# Mutating a helical minibinder against an Arcadin 1 domain

Target, an Arcadin 1 domain-containing protein from Thermoprotei (possibly a single domain of it): MSKMIEVKFKAILTSKSIIKDPLGENMIKLELMEEKDIPGPVIIHQKKDDTLSREIAPVISQIMKSLPIFSGGKFTVPRLTILLTEDEWDRLPEKPEIGDIIEVVIKSKMIEIKKG

Starting binder, 82 residues: SKLRAVQRGLALFLDMVIFAVDQNQLTPEEGYGVFDRLSTAIRKLVGDKRQREGLLRVVRDHLKEYRPIAARVEAEAAAANN

Here is the predicted structure of the unmutated complex.
């Protein structure tokens, strides 16, 4: 069989924060997020030609414009969260930075995280 | 029906708002603001009573789901500041 089962996606490191485990030890929390288009059903209110859609679509549009997370017709979804001990973080040869585009590859018995 | 389609769109929008608050992309206060603005606008702008009540039910149902999430996020923020 020549087909390999491989899951790949790209995400952006958007958050690096310190949290505490139950023993009070610091852990580094890395959040990788994907920008996605706003789903079509949410948007269809702005293009409907019936009375109800015409009444409600401007309200939803106005609310979305007032909230920066919806501007540009996109929103972000968490794709991978990584929790590292401080020791594990310190041992990384290259520490990822916020804004980095990171490729995640999931194969049989392996997860590979690399610069995208 | 047209009402059902609009209800789905509204529900998806509110799910996105709840998710954003749950992920600290919006504050709980901003989330409550969305629910309030929607409720107010639906009562004011949707003329047909059946359609208006159908949309308000979607808002109320999502607000019921939202409240415990908002409370948890507020509690976590307060703990982080102490």
């Amino acid at each position: 069989m020549s087909k390999m089962i491989e899951v790949k996606f790209k995400a952006i490191l958007t958050s690096k924060s310190i949290i505490k485990d139950p023993l009070g030890e610091n852990m580094i929390k890395l959040e990788l997020m994907e920008e996605k288009d706003i789903p079509g059903p949410v948007i269809i209110h702005q293009k409907k030609d019936d009375t109800l859609s015409r009444e409600i679509a401007p309200v939803i549009s106005q609310i979305m414009k007032s909230l920066p997370i919806f501007s540009g017709g996109k929103f972000t979804v968490p794709r991978l969260t990584i929790l590292l001990t401080e020791d594990e973080w310190d041992r990384l040869p290259e520490k990822p930075e916020i804004g980095d585009i990171i490729e995640v590859v999931i194969k049989s018995k392996m997860i590979e995280i690399k610069k995208g | 029906s047209k009402l059902r389609a609009v209800q789905r769109g509204l529900a998806l929008f509110l799910d996105m708002v709840i998710f954003a608050v749950d992920q600290n992309q919006l504050t709980p206060e901003e989330g409550y603001g969305v629910f309030d603005r929607l409720s107010t606008a639906i009562r004011k702008l949707v003329g047909d009573k059946r359609q208006r009540e159908g949309l308000l039910r979607v808002v109320r149902d999502h607000l019921k789901e939202y409240r415990p999430i908002a409370a948890r996020v507020e509690a976590e923020a307060a703990a982080a500041n102490n």

The site was largely hydrophobic. Target helices presented Leu52, Ile56, Ile60, Ile63, Met64 and Phe70, alongside a loop bearing Ile38 to Gly40 and a strand bearing Phe75 to Pro78. The binder met this surface mainly through its first two helices and the loop between them.

Every structure and binding outcome here was predicted from a model, and none was measured. All mutations were in the binder, and each variant was built on the best design so far and compared with it.

## Variant 1

Leu3 to Ile, Phe19 to Ala, Ile42 to Met and Leu45 to Thr were together predicted to be unfavorable. In binder helix 1, Phe19 had rested against target Val77 and Pro78, whereas alanine only grazed target Phe75. Ile3 and Met42 kept their predecessors' partners, and position 45 remained marginal, so the missing ring was the likeliest cause. The starting design was kept.

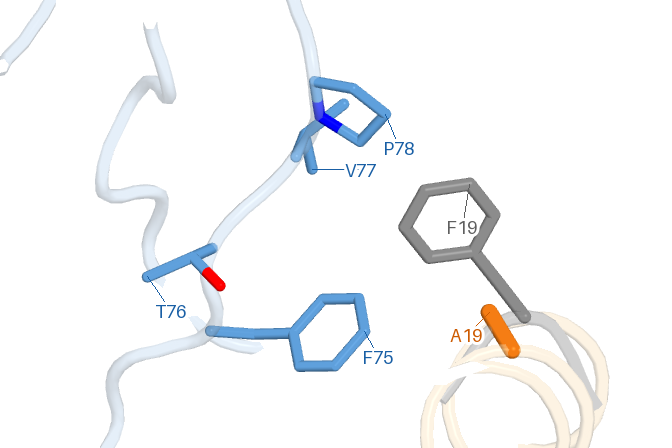
Phe19 to Ala near target Val77 and Pro78, with the old side chain gray, the new one orange and target residues blue. These views use one predicted model apiece and draw its polar contacts as dashes; the description keeps to bonds found in a majority of the models.

## Variant 2

Leu3 to His, Leu12 to Asp, Arg37 to Glu and Ala41 to Tyr left the binder's predicted hold far looser. No reliable pose emerged. In binder helix 2, Arg37 had lain against target Ile63 and hydrogen-bonded to target Ser66. The other three positions had met nonpolar target residues, which may have suited the more polar replacements poorly.

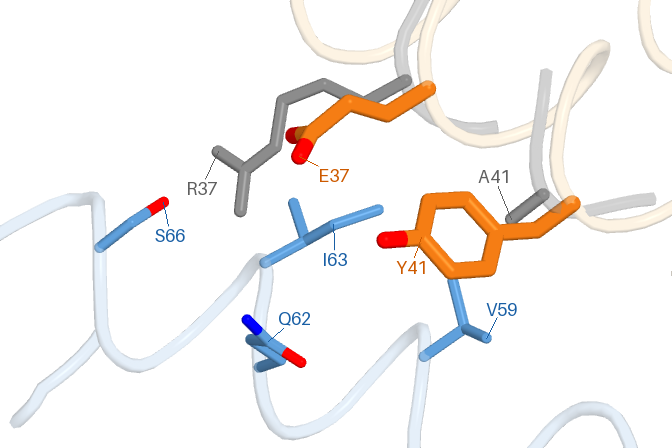
Arg37 to Glu and Ala41 to Tyr near target Val59, Ile63 and Ser66.

## Variant 3

Introducing Lys2 to Asn, Phe13 to Val, Gln25 to Ser and Val34 to Leu lowered the predicted affinity. In binder helix 1, the smaller Val13 no longer reached target Ile60 or Phe70. Ser25 lost the hydrogen bond to target Thr76, and Asn2 lost contact with target Asp50. Any of these losses could have contributed.

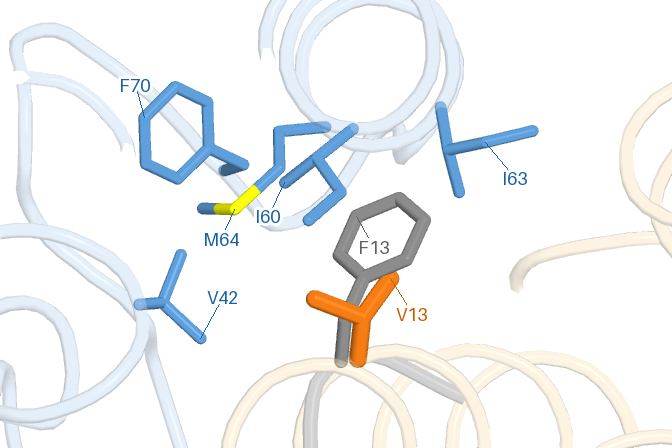
Phe13 to Val near target Ile60, Ile63, Met64 and Phe70.

## Variant 4

After Val6 to Ala, Leu10 to Phe, Leu12 to Ile and Leu38 to Asp, the modeled interface was plausibly less stable. Phe10 made fuller contact with target Ile60, but Asp38 only skimmed target Ile63, against which leucine had packed. A carboxylate is costly to strip of water, and placing one beside isoleucines may have outweighed the gain.

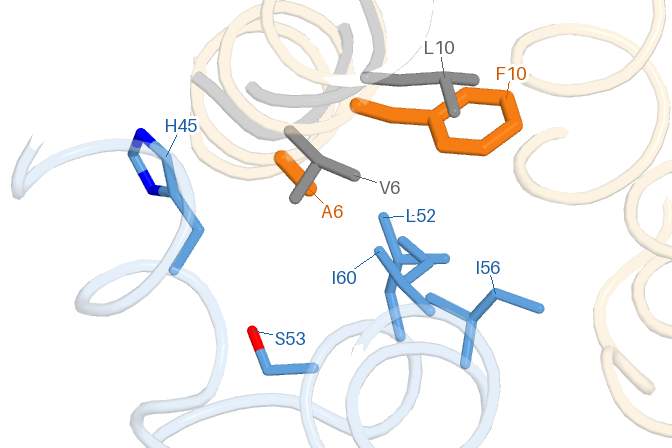
Val6 to Ala and Leu10 to Phe near target Leu52, Ile56 and Ile60.

## Variant 5

For Leu12 to Gln, Gln23 to Phe, Glu30 to Gln and Gln51 to Glu, the predicted verdict on binding was essentially no change. Binder position 12 shifted from target Pro41 to Pro39, while Phe23 and Glu51 retained target Pro78 and Leu52, respectively. Position 30 had no steady contact, and binder Gln25 lost its hydrogen bond to target Thr76. The starting design remained the best so far.

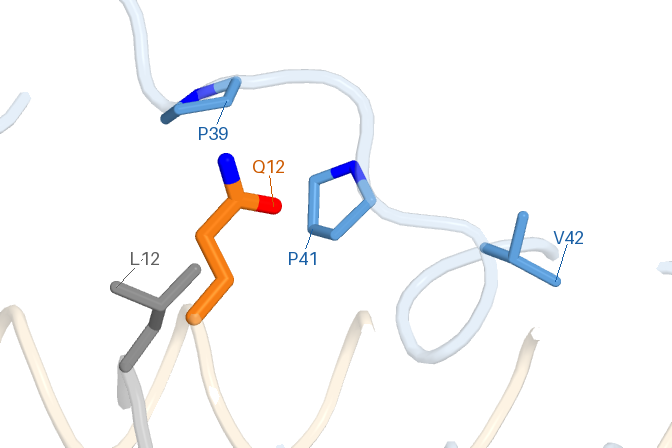
Leu12 to Gln near target Pro39 and Pro41.

## Variant 6

With Val6 to Tyr, Val17 to Trp, Phe19 to Lys and Gln51 to Ile applied, predicted binding went down sharply. The binder could not be placed with confidence. Its two valines had fitted against target Leu52 and Phe70, where large rings may have been crowded, and Lys19 put a charge at a formerly hydrophobic contact.

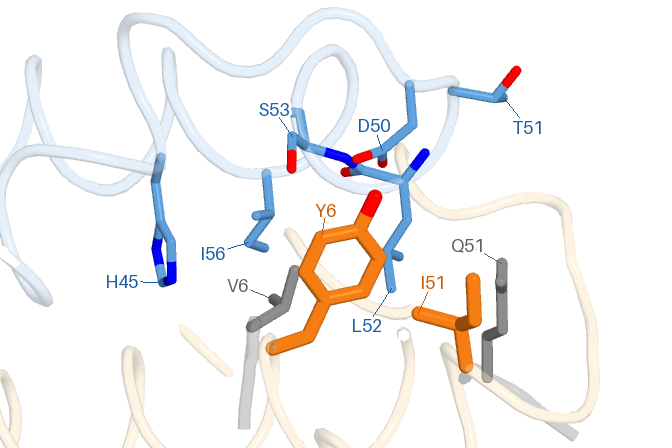
Val6 to Tyr and Gln51 to Ile, laid onto the earlier design's pose, near target Leu52 and Ile56.

## Variant 7

The pair Phe13 to Tyr and Met16 to Ala was computed to be unfavorable. Tyr13 kept target Met64 and reached Ile38 but left the target's Val42, Ile60, Ile63 and Phe70. One turn along binder helix 1, Met16 had spanned target Ile38, Pro39, Phe70 and Phe75, whereas alanine merely brushed the phenylalanines. Both mutations probably thinned the central packing.

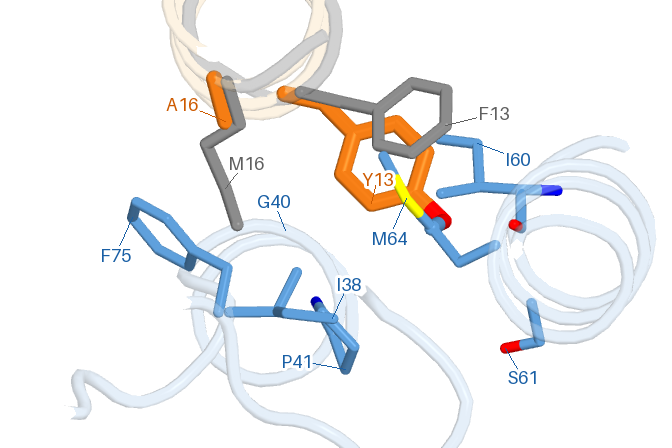
Phe13 to Tyr and Met16 to Ala near target Ile38, Met64 and Phe75.

## Variant 8

Val6 to Asn and Gln51 to Trp loosened the predicted hold on the target. Both new residues still touched target Leu52, and contacts elsewhere were both gained and lost, leaving no clear explanation. A polar amide at binder position 6 may have been a poorer partner for that leucine.

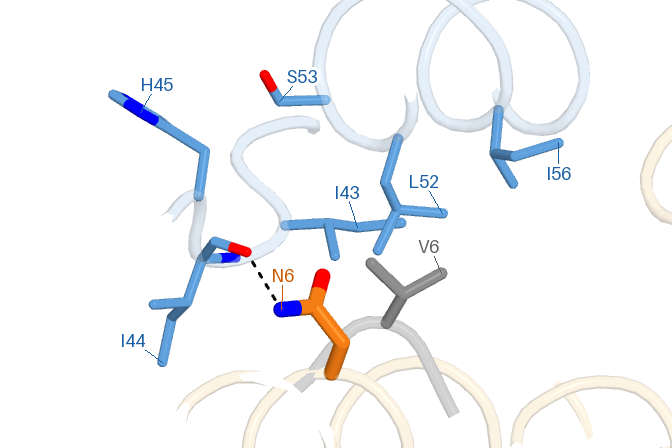
Val6 to Asn near target Leu52, Ser53 and Ile56.

## Variant 9

Introducing Gly9 to Gln, Leu12 to Ala, Gln23 to Tyr and Arg37 to Leu reduced the computed affinity. Gln9 reached target Val42 and Ile44 and hydrogen-bonded to the backbone of target Ile43, while Tyr23 added target Val77. However, Ala12 lost steady contact, and Leu37 could not hydrogen-bond to target Ser66. The new contacts apparently failed to repay the losses.

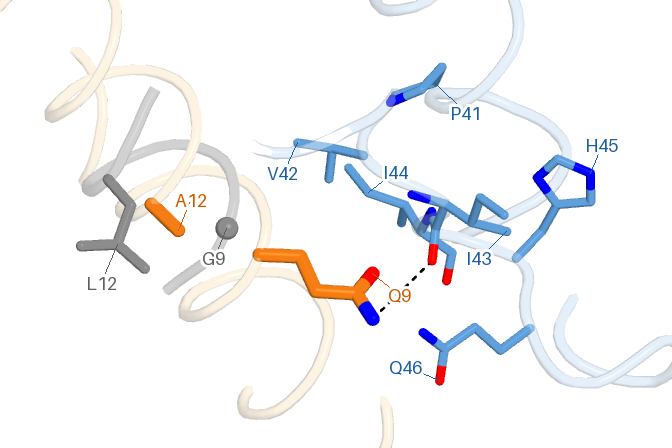
Gly9 to Gln and Leu12 to Ala near target Pro41, Val42, Ile43 and Ile44.

## Variant 10

The modeled interface after Arg37 to Ser and Leu38 to Asp was plausibly far less stable. No dependable pose was found. Both original residues had braced binder helix 2 against target Ile63, so the pair probably removed that support. Asp38 had now appeared in two losing variants, though never alone.

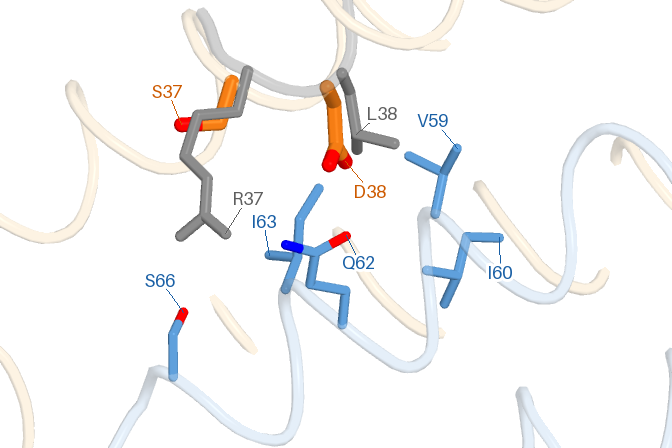
Arg37 to Ser and Leu38 to Asp near target Ile60, Ile63 and Ser66.

## Variant 11

For Val6 to Tyr, Gln25 to Asn, Leu26 to Ile and Leu55 to Phe, the predicted verdict was severely impaired binding. The pose was too uncertain to interpret. As in variant 6, Tyr6 may have been too bulky beside target Leu52, although the binder loop mutations could also have disturbed contacts with target Thr76, Leu67 and Ile69.

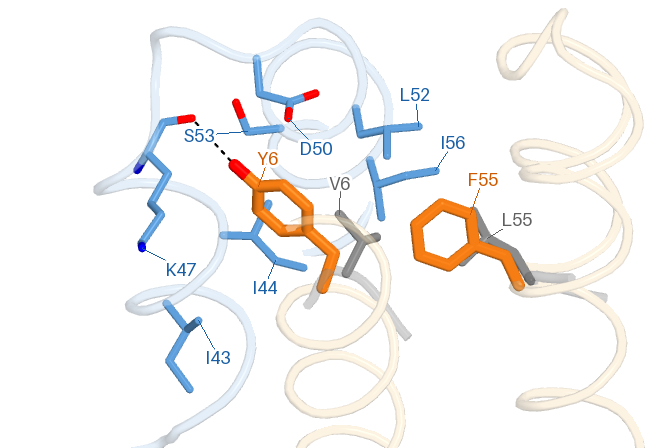
Val6 to Tyr and Leu55 to Phe near target Leu52, Ser53 and Ile56.

## Variant 12

When Leu10 to Arg and Arg37 to Phe were applied, predicted binding fell steeply. The model gave no trustworthy placement. Leu10 had lain near target Ile60, an unlikely home for a charge, and a phenylalanine side chain could not replace the hydrogen bond to target Ser66. The starting design still stood.

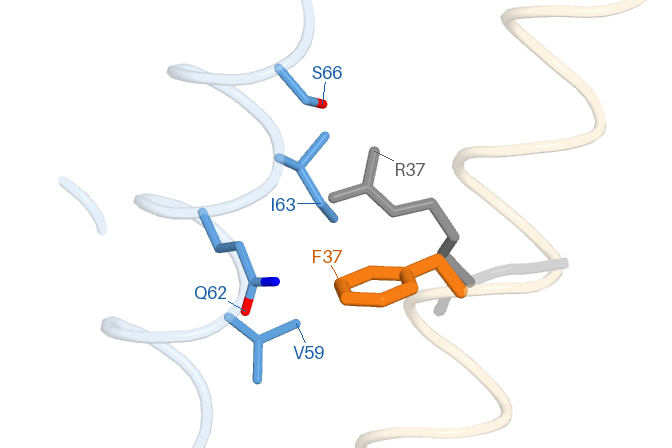
Arg37 to Phe near target Ile63 and Ser66.

## Variant 13

Lys2 to Ala, Gly9 to Phe, Phe13 to Gln and Gln51 to Glu were together predicted to be favorable. Where glycine had hardly met the target, Phe9 packed against its Gly40, Pro41, Ala57 and Ile60. Gln13 retained only target Ile60 and Met64, Ala2 made just glancing contact, and Glu51 stayed on target Leu52.

In effect, an aromatic ring moved one turn along binder helix 1. Filling the space at position 9 probably drove the gain, although no variant isolated it. All four mutations were carried forward.

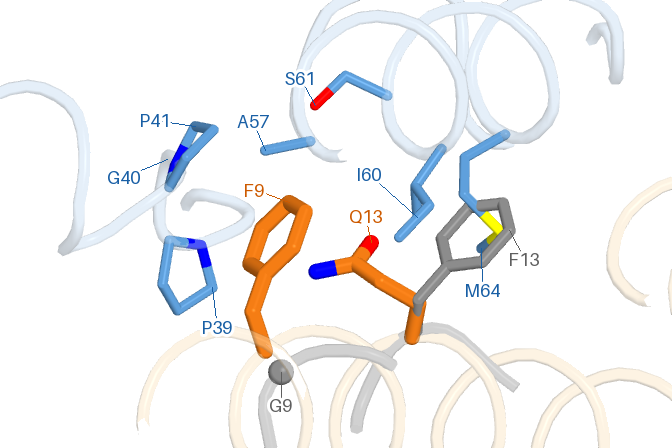
Phe13 to Gln and Gly9 to Phe near target Gly40, Pro41, Ala57, Ile60 and Met64.

## Variant 14

Ser1 to Ala, Phe9 to Val, Glu51 to Arg and Leu55 to Ser left the predicted hold much looser than that of variant 13. No convincing pose remained. Valine was probably too short to replace the ring, though reversing a charge and removing a leucine in binder helix 3 may also have mattered. These mutations were discarded.

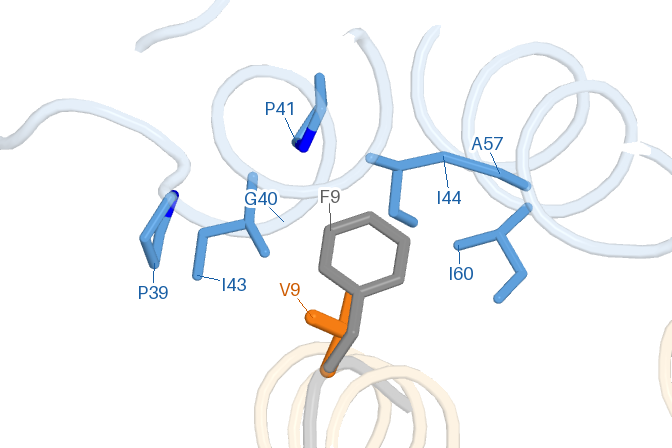
Phe9 to Val near target Pro41, Ala57 and Ile60.

## Variant 15

Introducing Leu3 to Asn and Phe9 to Tyr kept the predicted affinity about level. Tyr9 preserved the packing against target Gly40, Pro41 and Ile60, though not Ala57, and Asn3 still met target Leu52. Either ring seemed to suit binder position 9. Variant 13 remained the best design so far.

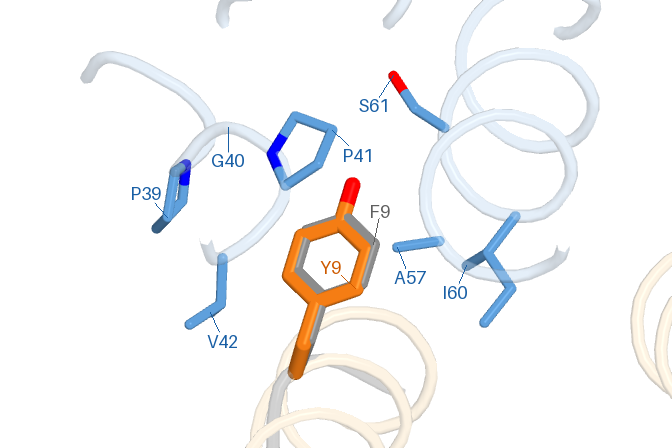
Phe9 to Tyr near target Gly40, Pro41 and Ile60.

## Variant 16

After Met16 to Ile and Pro68 to Lys, the modeled interface was plausibly more stable. Ile16 kept target Ile38 and Phe75 and added target Met64 and Phe70, suggesting that a branched side chain fitted this hydrophobic patch better. Binder Ala20 and Leu26 also gained target Phe70, and binder Gln13 hydrogen-bonded to the backbone of target Pro39. Lys68 made no steady target contact, but replacing proline may have steadied binder helix 3. Both mutations were kept.

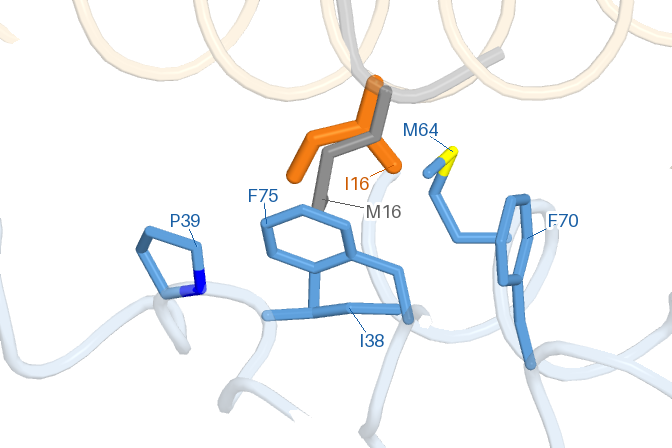
Met16 to Ile near target Ile38, Met64, Phe70 and Phe75.

## The resulting design

Variant 16 was the best overall, with predicted binding far better than at the start. It carried Lys2 to Ala, Gly9 to Phe, Phe13 to Gln, Met16 to Ile, Gln51 to Glu and Pro68 to Lys, and its interface was modeled with confidence.

Final binder: SALRAVQRFLALQLDIVIFAVDQNQLTPEEGYGVFDRLSTAIRKLVGDKREREGLLRVVRDHLKEYRKIAARVEAEAAAANN

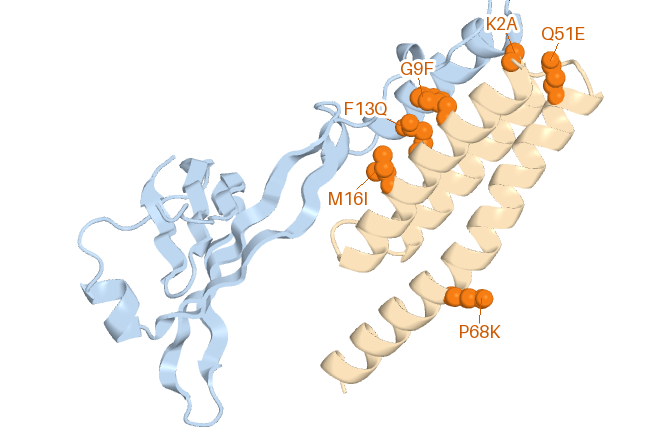
The final complex, with the target pale blue, the binder pale orange and side chains that differ from the start as orange spheres.

## What this target wants from a binder

The predictions favored a largely hydrophobic face on binder helix 1: Phe or Tyr at position 9 against target Pro41 and Ile60, Ile16 against target Met64 and Phe70, and Phe19 over target Val77 and Pro78. Compact Val6 suited target Leu52. With a ring at position 9, position 13 could be glutamine, which combined packing with a hydrogen bond to the target backbone.

Beyond that helix, the favored designs kept Gln25 bonded to target Thr76, Leu26 on target Leu67 and Ile69, and Leu38 and Ile42 against the target's isoleucines. They also kept Arg37, whose long side chain reached both target Ile63 and Ser66.

The predictions disfavored variants with tyrosine at binder position 6, a charge at 10 or 38, valine in place of the ring at 9, alanine at 16 or 19, or any tested replacement of Arg37. Because mutations always came in groups, each of these preferences remained an inference.